Designing a minibinder for a bacterial ATPase

How can a small helical protein grip a surface that mixes greasy side chains with charged ones and exposed backbone? Burying nonpolar atoms is generally favorable, but a polar group that gives up its water needs a new partner. That is the problem posed by this site on an ATPase from the Bacteroidota/Chlorobiota group, approached here with a two-helix binder of 67 residues. All structures and effects come from a predictive model, and real binding may differ.

Target sequence: MKVESSNSAEQSLKTDKEMIFSRVVNAPRELVWEVWTRPEHIEKWWGPDGFTITTKQYDLIPGGVWLHTLHGPDGKDYPNKVVFIEIIKPEKLTYRHTDDDKGVEPIRFHVEVTFTEENEQTLITMHSIFETAEMLQLVVDVYGAYEGAIQHMTRMKDYIGNLRA

Starting binder: MNYEELTIEELEEMAEEKKQLMFDFEETVRKVTGQDIEQNPLASWIFMHKLVNYAFLLEQLEKKKAQ

Structure prediction before any mutation:
Amino acid sequence: MKVESSNSAEQSLKTDKEMIFSRVVNAPRELVWEVWTRPEHIEKWWGPDGFTITTKQYDLIPGGVWLHTLHGPDGKDYPNKVVFIEIIKPEKLTYRHTDDDKGVEPIRFHVEVTFTEENEQTLITMHSIFETAEMLQLVVDVYGAYEGAIQHMTRMKDYIGNLRA
Amino acid sequence: MNYEELTIEELEEMAEEKKQLMFDFEETVRKVTGQDIEQNPLASWIFMHKLVNYAFLLEQLEKKKAQ
């Protein structure tokens, strides 16, 4: 478990079941909201490097879905689904990840992203909230989820920088 | 779909499909980056999301087998 107080990936705070990541970007909150909520933007930064993303379905409403495909550089396709939970434009977006399966899906973890405008910049805070502390510990300790989330946020920040350049 | 309504055979097929996709993802990352999945944090982040969903499916399968 790692807490960093001074790197460009911002401070991360962890509770029993949560990881928290923050970034400050030089952009108005409305642009940041568009970068997080329009599929033509999300497809370009969501990741990972070397993969492209196309969207099959996108409904930004509570219970709506972002159904998309990660296209591997060697031609293999990986279906993915995000289900939106709460949308309070332009300050809060809540969603969960799932597979492209049908039926009732348990919430094993969800993500809450908040956007706060300060001094012509936007603070973006991403909370990953897990069902249990054991699940969080597994993904952090074994699968590098902490470092992965940092890279995810870094790609987002770089993308915004490129839009403004 | 309600997972309770699926047969054991249907759940096993879904589990095998998800497992194969995860394996293929790891292999693709290795082929194109030269890294194992744990050496590529963003790919590992994406993999983790799939693993969590796969683990749920395995739990449902075990519950149904146990009656």

Mutations are always in the binder. Each mutant is made from and compared with the template, the best design so far.

1. What does Y3→R + V52→A do, in the opening loop and second helix? The predicted effect is negative. In the template, Y3 only grazes the target's V104, while V52 rests against its R108 and M135. Alanine may leave a gap there, but the mutant has no reliable placement, and the added charge could also be responsible. The template stays.

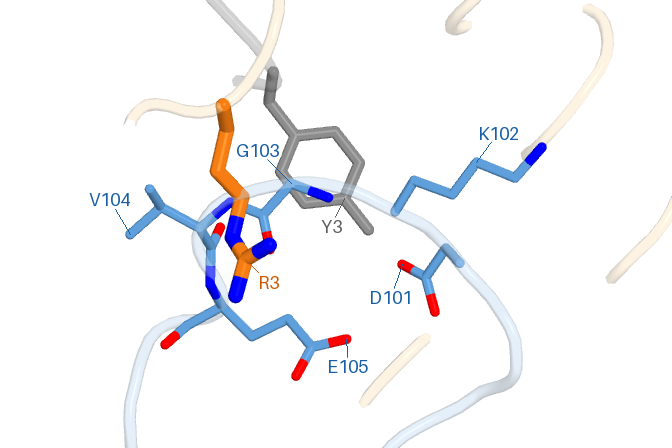
Y3→R overlaid on the earlier pose near target D101 to E105, with the old side chain gray, the new one orange and target residues blue, as in all close-ups. The close-ups each come from a single predicted structure, whose polar contacts are dashed; the text goes by what most predictions agree on, which may be fewer bonds.

2. How does S44→Y fare in the second helix? It is predicted to destabilize the complex. The serine hydrogen-bonds to the backbone of target Y143. Tyrosine also has a hydroxyl, but at the far end of a bulky ring that probably cannot fit so close to the target's main chain. No dependable pose emerges, and serine stays.

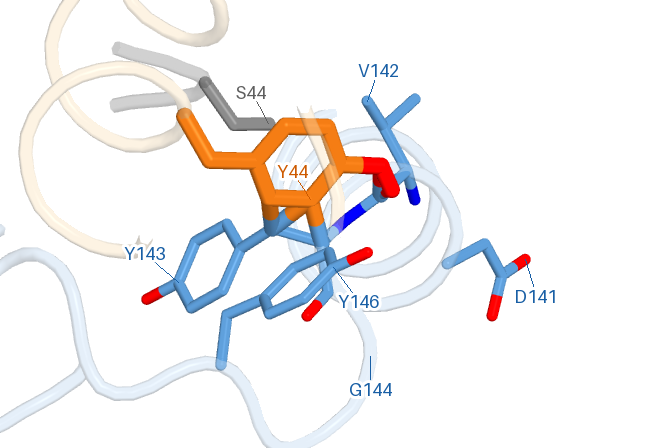
S44→Y beside target V142, Y143 and G144.

3. What about D24→N + L42→V, one in each helix? The mutant underperforms in silico and is dropped. D24 forms a salt bridge with target K76, which neutral asparagine cannot. L42 lies against target G47, P48, Q151, H152 and R155, and valine has less reach. With the new pose uncertain, either loss could be the cause.

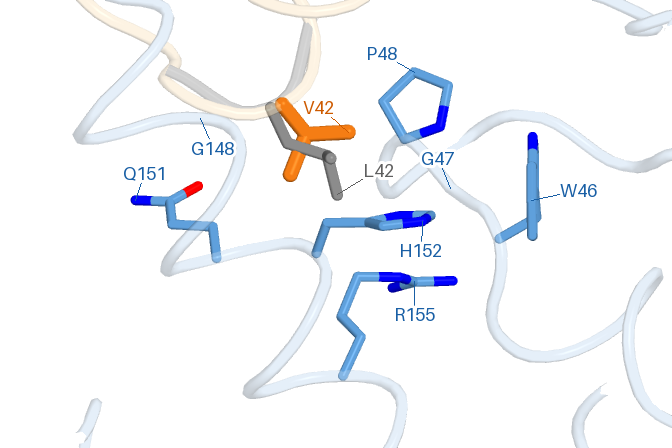
L42→V overlaid on the earlier pose, near target P48, Q151 and H152.

4. What follows from P41→L + L51→F, both in the second helix? Predicted affinity is about the same. Position 41 keeps target E147 and trades Q151 for G144, while position 51 keeps target Y143 and adds L138. Larger nonpolar side chains seem to fit here without a net reward, so the template stands.

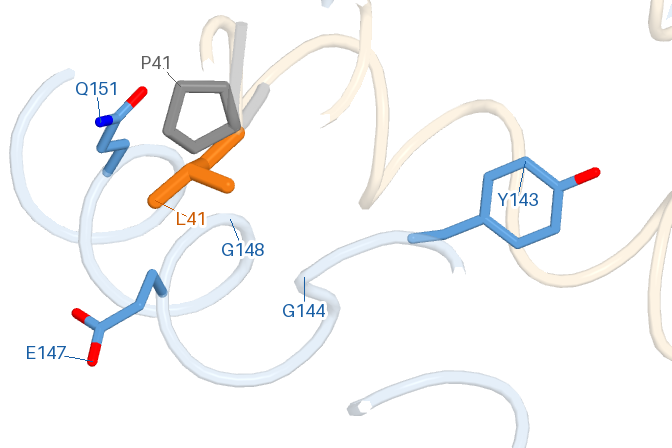
P41→L near target G144, E147 and Q151.

5. How does H49→Q play out, midway along that helix? Predicted affinity is lower. The histidine hydrogen-bonds to target H97 and packs against both H97 and F109. Glutamine can make hydrogen bonds but has no flat ring, which may be what these aromatic neighbors favor. The mutant cannot be placed with confidence, and histidine remains.

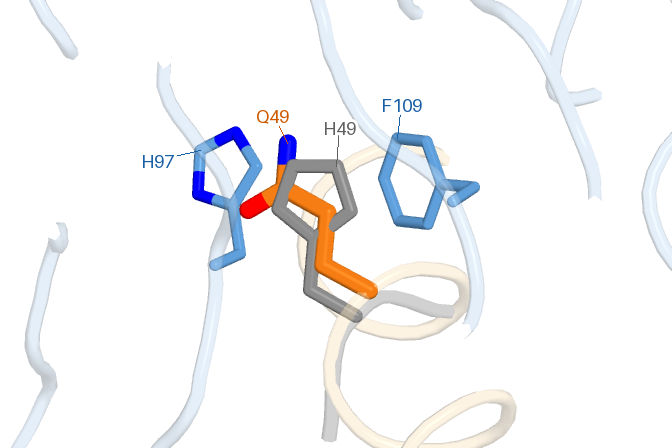
H49→Q with target H97 and F109.

6. What should we expect of T28→S + L42→I, one per helix? The pair is predicted to destabilize the complex and is set aside. T28 hydrogen-bonds to target D74 and Y78 and leans on F51; serine keeps the hydroxyl but lacks the methyl. Isoleucine branches closer to the backbone than leucine and may sit poorly between target P48 and H152. Without a trustworthy pose or single mutants, both explanations remain open.

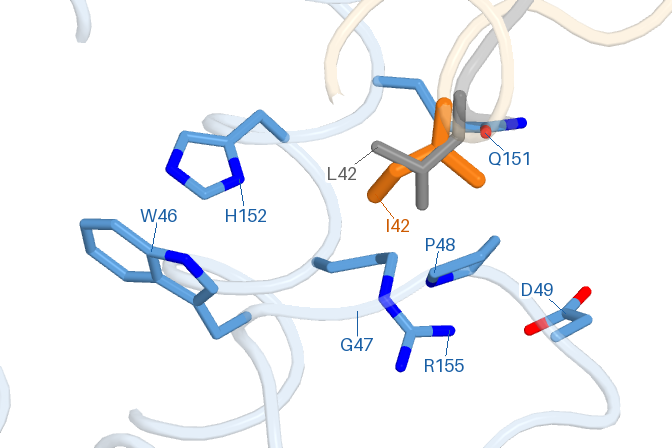
L42→I near target P48, Q151, H152 and R155.

7. And K50→Q + E59→D, in the second helix? The predicted effect is negative. K50 hydrogen-bonds to target N80 and the backbone of P79, and E59 pairs with target R108. Both replacements are shorter and may fall short of these partners, though the mutant's pose is too uncertain to tell. Neither is kept.

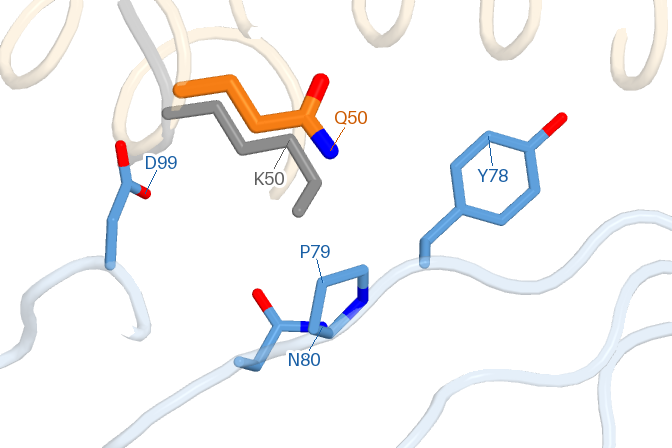
K50→Q overlaid on the earlier pose, near target P79, N80 and D99.

8. What does N2→L do at the start of the chain? The prediction is essentially unchanged. Asparagine brushes target G103 and V104, and leucine just as lightly brushes K102 and V104. A greasy side chain presumably earns little where it is hardly buried. The template stays.

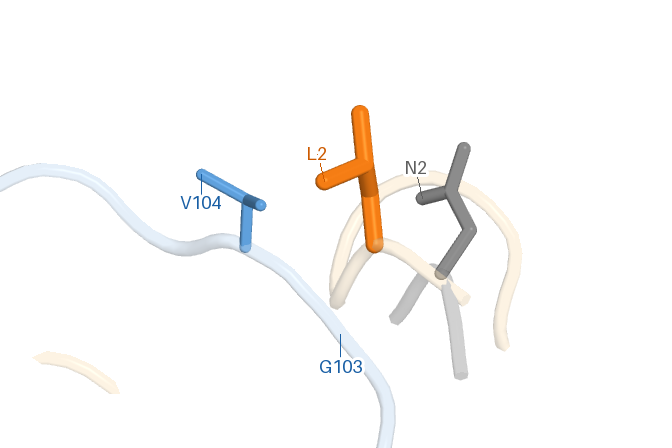
N2→L beside target G103 and V104.

9. How does V32→I + Q35→E fare, in the first helix and the loop after it? This mutant outperforms in silico and becomes the template. Valine touches target P73, whereas isoleucine, one carbon larger, also reaches G50 and F51. Position 35 has no lasting contact before or after, and binder K50 loses its bond to the target's P79 backbone. Fuller packing is the likelier explanation, although the new charge may contribute.

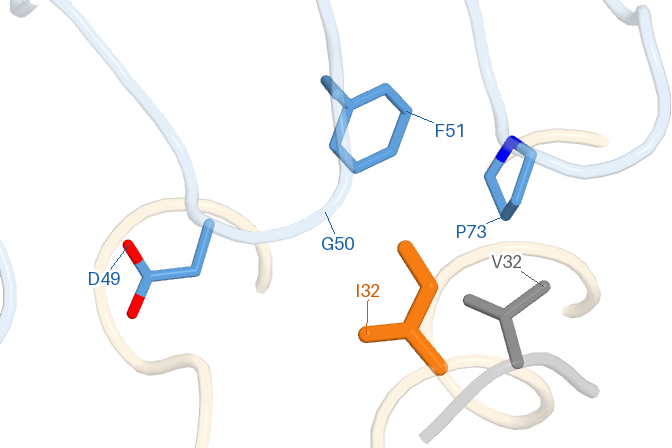
V32→I with target G50, F51 and P73.

10. What happens with L21→E in the first helix? Predicted affinity is lower, so leucine stays. It lies against target Y78, and putting a carboxylate beside that ring probably replaces nonpolar packing with the cost of stripping water from a charge. The mutant finds no convincing pose.

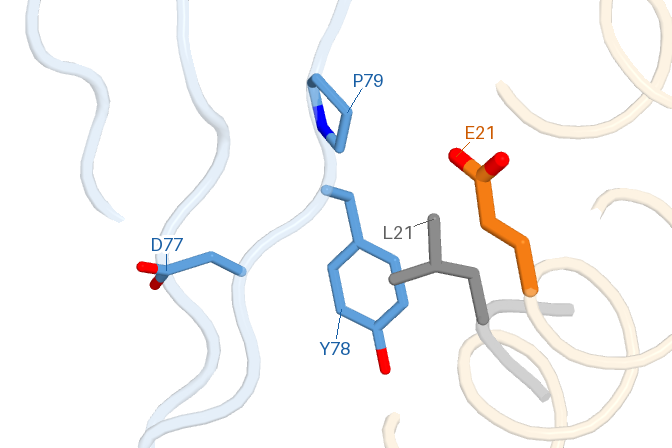
L21→E near target D77, Y78 and P79.

11. What about K18→Q, one turn earlier? It is predicted to destabilize the complex. Lysine forms a salt bridge with target D99, which glutamine scarcely reaches. Binder H49 picks up a hydrogen bond to D99, apparently not enough to replace the charge pair. Lysine is retained.

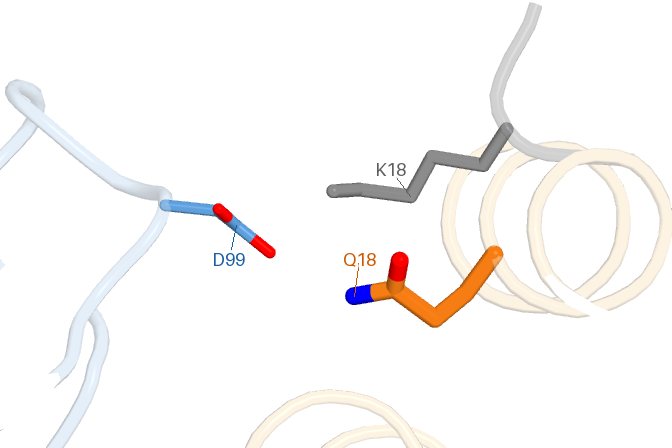
K18→Q with target D99.

12. What comes of F25→L + N40→Y, in the first helix and connecting loop? Predicted affinity is much higher, and this is the new template. Leucine keeps the contact with target Y78 but gives up F51, which binder F47 now touches. Y40, unlike the asparagine, engages the target, packing on P48 and hydrogen-bonding to the D49 backbone. Binder K18 also gains a salt bridge to target D101. Which mutation deserves credit cannot be read from this mutant alone.

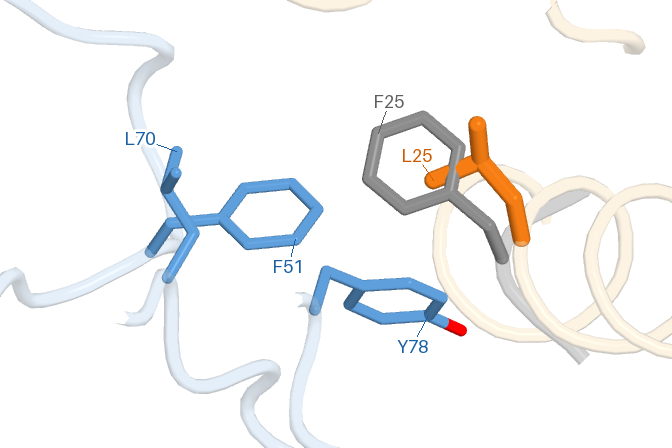
F25→L with target F51, L70 and Y78.

13. What does the reversal Y40→N do? The predicted effect is positive, and the mutant becomes the template. The tyrosine's contacts disappear, while binder I46 gains a backbone hydrogen bond to target N80 and binder F56 meets target M135 and L138. The second helix may seat better without the tyrosine. This also isolates F25→L as the source of the previous gain, perhaps because leucine leaves room for binder F47.

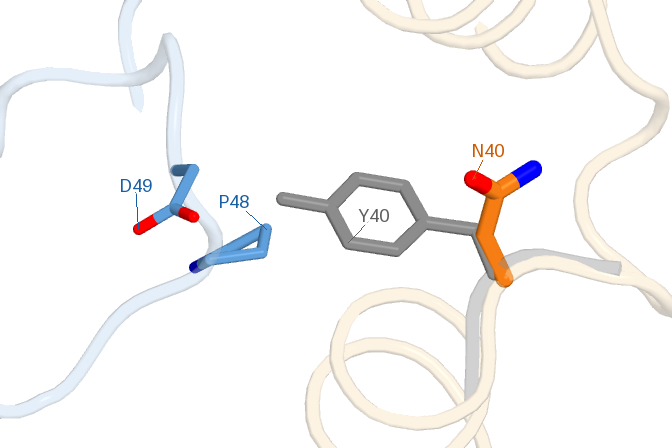
Y40→N beside target P48 and D49.

14. How does K31→N fare, late in the first helix? The predicted effect is neutral. Both side chains only skim target D74, so the lysine seems to have no firm charge pair to lose. The template is unchanged.

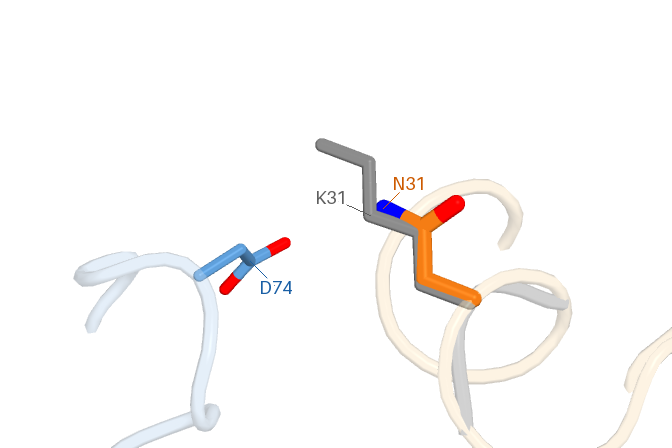
K31→N near target D74.

15. What of E17→D + F47→L, one in each helix? The mutant underperforms badly in silico and is discarded. E17 forms a salt bridge with target K102, and F47 now nestles among target P48, F51, L70 and Y78. Aspartate may be too short for the bridge and leucine too small for the hollow. No reliable pose is available to distinguish them.

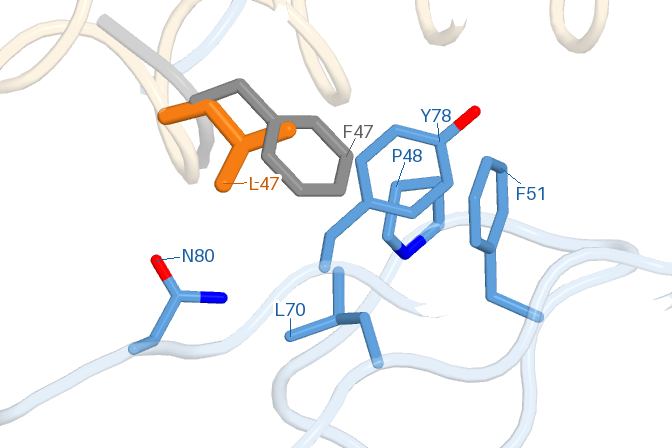
F47→L among target P48, F51, L70 and Y78.

16. What does M1→V + K50→S do, at the chain's tip and in the second helix? Predicted affinity is far lower. M1 rests on target E105, while valine merely grazes V104. In this template K50 bonds to target N80 and the P79 backbone and forms a salt bridge with D99; serine manages only a hydrogen bond to D99. Losing that network seems the likelier cause, though it is not tested alone. The template holds.

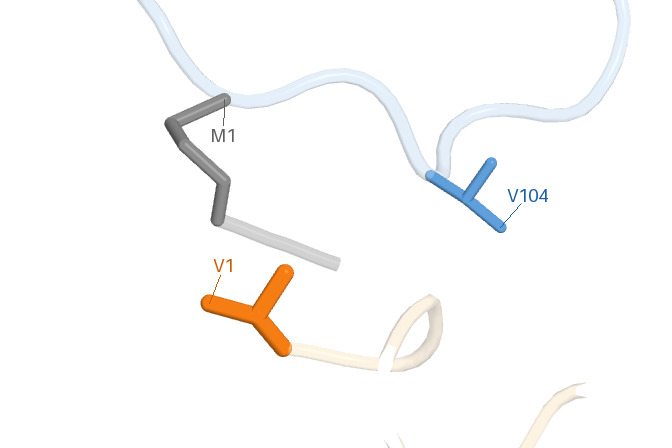
M1→V near target V104, with the old binder overlaid on the new pose.

17. How do the tyrosines of L25→Y + F56→Y fare, one per helix? They are predicted to destabilize the complex strongly and are not kept. Y25 reaches target F51 as well as Y78, while binder F47 loses target P48, consistent with a ring at 25 crowding its neighbor. Position 56 keeps target P106 but leaves M135 and L138 for R108, perhaps because a hydroxyl suits that greasy patch poorly. Either could contribute.

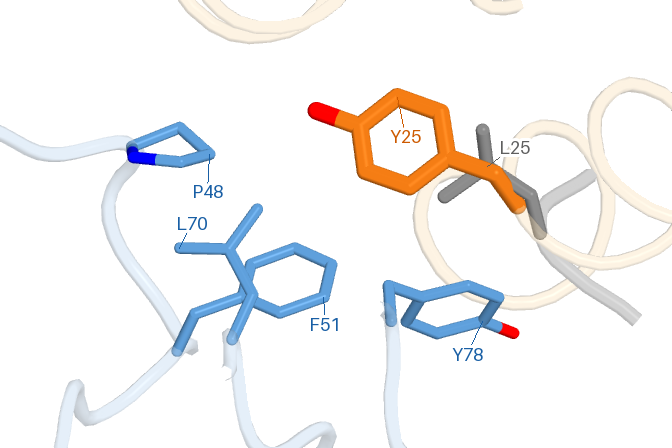
L25→Y with target P48, F51, L70 and Y78.

18. What happens with I32→W + W45→E, again one per helix? The predicted effect is strongly negative. W32 touches target P73 but loses G50 and F51. W45 lies against target M19, A145, G148, A149 and H152, whereas glutamate hydrogen-bonds to target Y95 and H97 in a shifted pose. Binder L21 and D24 also stop packing on target Y78. The new polar bonds apparently cannot repay the lost packing, and both mutations are dropped.

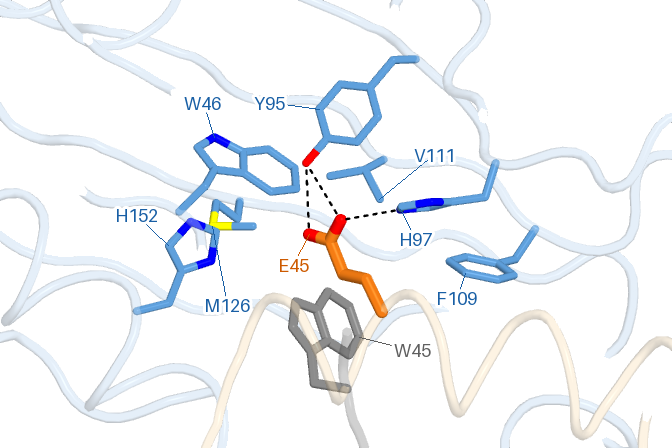
W45→E near target W46, Y95, H97 and H152.

19. And A43→W + W45→M, close together in the second helix? Predicted affinity is much lower, so the template stays. Alanine sits against target P48, which the bulky W43 hardly touches. M45 keeps target G148, A149 and H152 and adds M126, but loses M19 and A145. Backbone hydrogen bonds from binder L42 to target Q151 and binder I46 to target N80 also vanish. The helix seems less well seated, through either mutation or both.

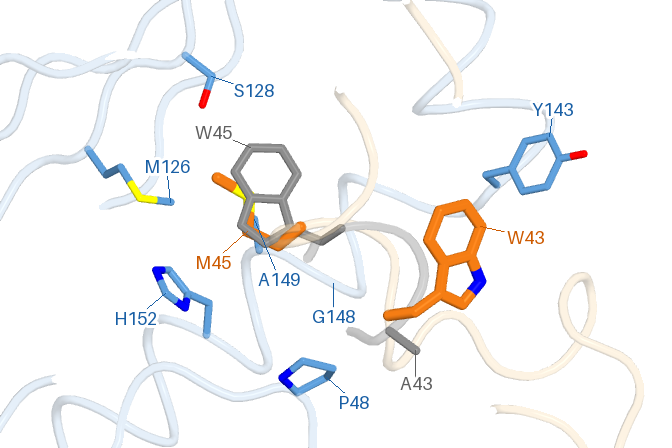
A43→W + W45→M near target P48, M126, G148, A149 and H152.

The best design is mutant 13, which carries F25→L + V32→I + Q35→E. It far outperforms the starting binder in silico, with a confidently modelled interface.

Final binder: MNYEELTIEELEEMAEEKKQLMFDLEETVRKITGEDIEQNPLASWIFMHKLVNYAFLLEQLEKKKAQ

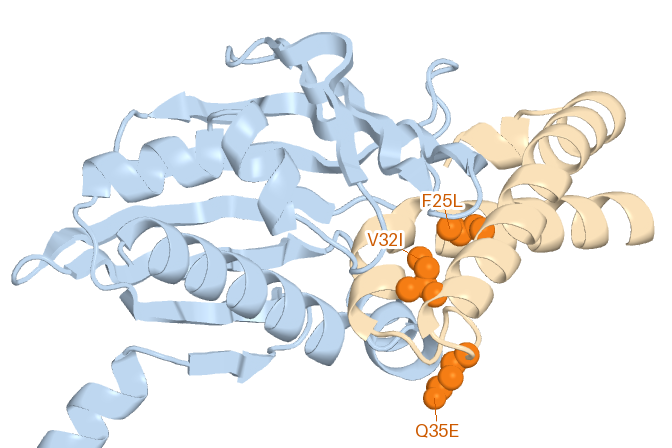
The final complex, with the target pale blue, the binder pale orange and side chains that differ from the start as orange spheres.

So what does this target want? The predictions favor nonpolar packing around its P48, F51, P73 and Y78, supplied by binder L21, L25, I32 and F47, with leucine preferred to a ring at 25. They favor L42 and W45 against the target helix bearing G148 and H152, and F56 by target M135 and L138. Evidence for 32, 42, 45, 47 and 56 comes only from paired mutations.

Among polar residues, single mutants support a small side chain at 44, histidine at 49 and a positive charge at 18, although K18 has no steady contact in the final model. Paired mutants suggest keeping binder E17 for target K102, D24 for K76, T28 for D74 and Y78, and K50 for N80 and D99. Binder positions 2 and 31 appear tolerant. The predictions argue against charge at 21 or 45, bulk at 43 or 44, and tyrosine at 40, where extra contacts come with a poorer result.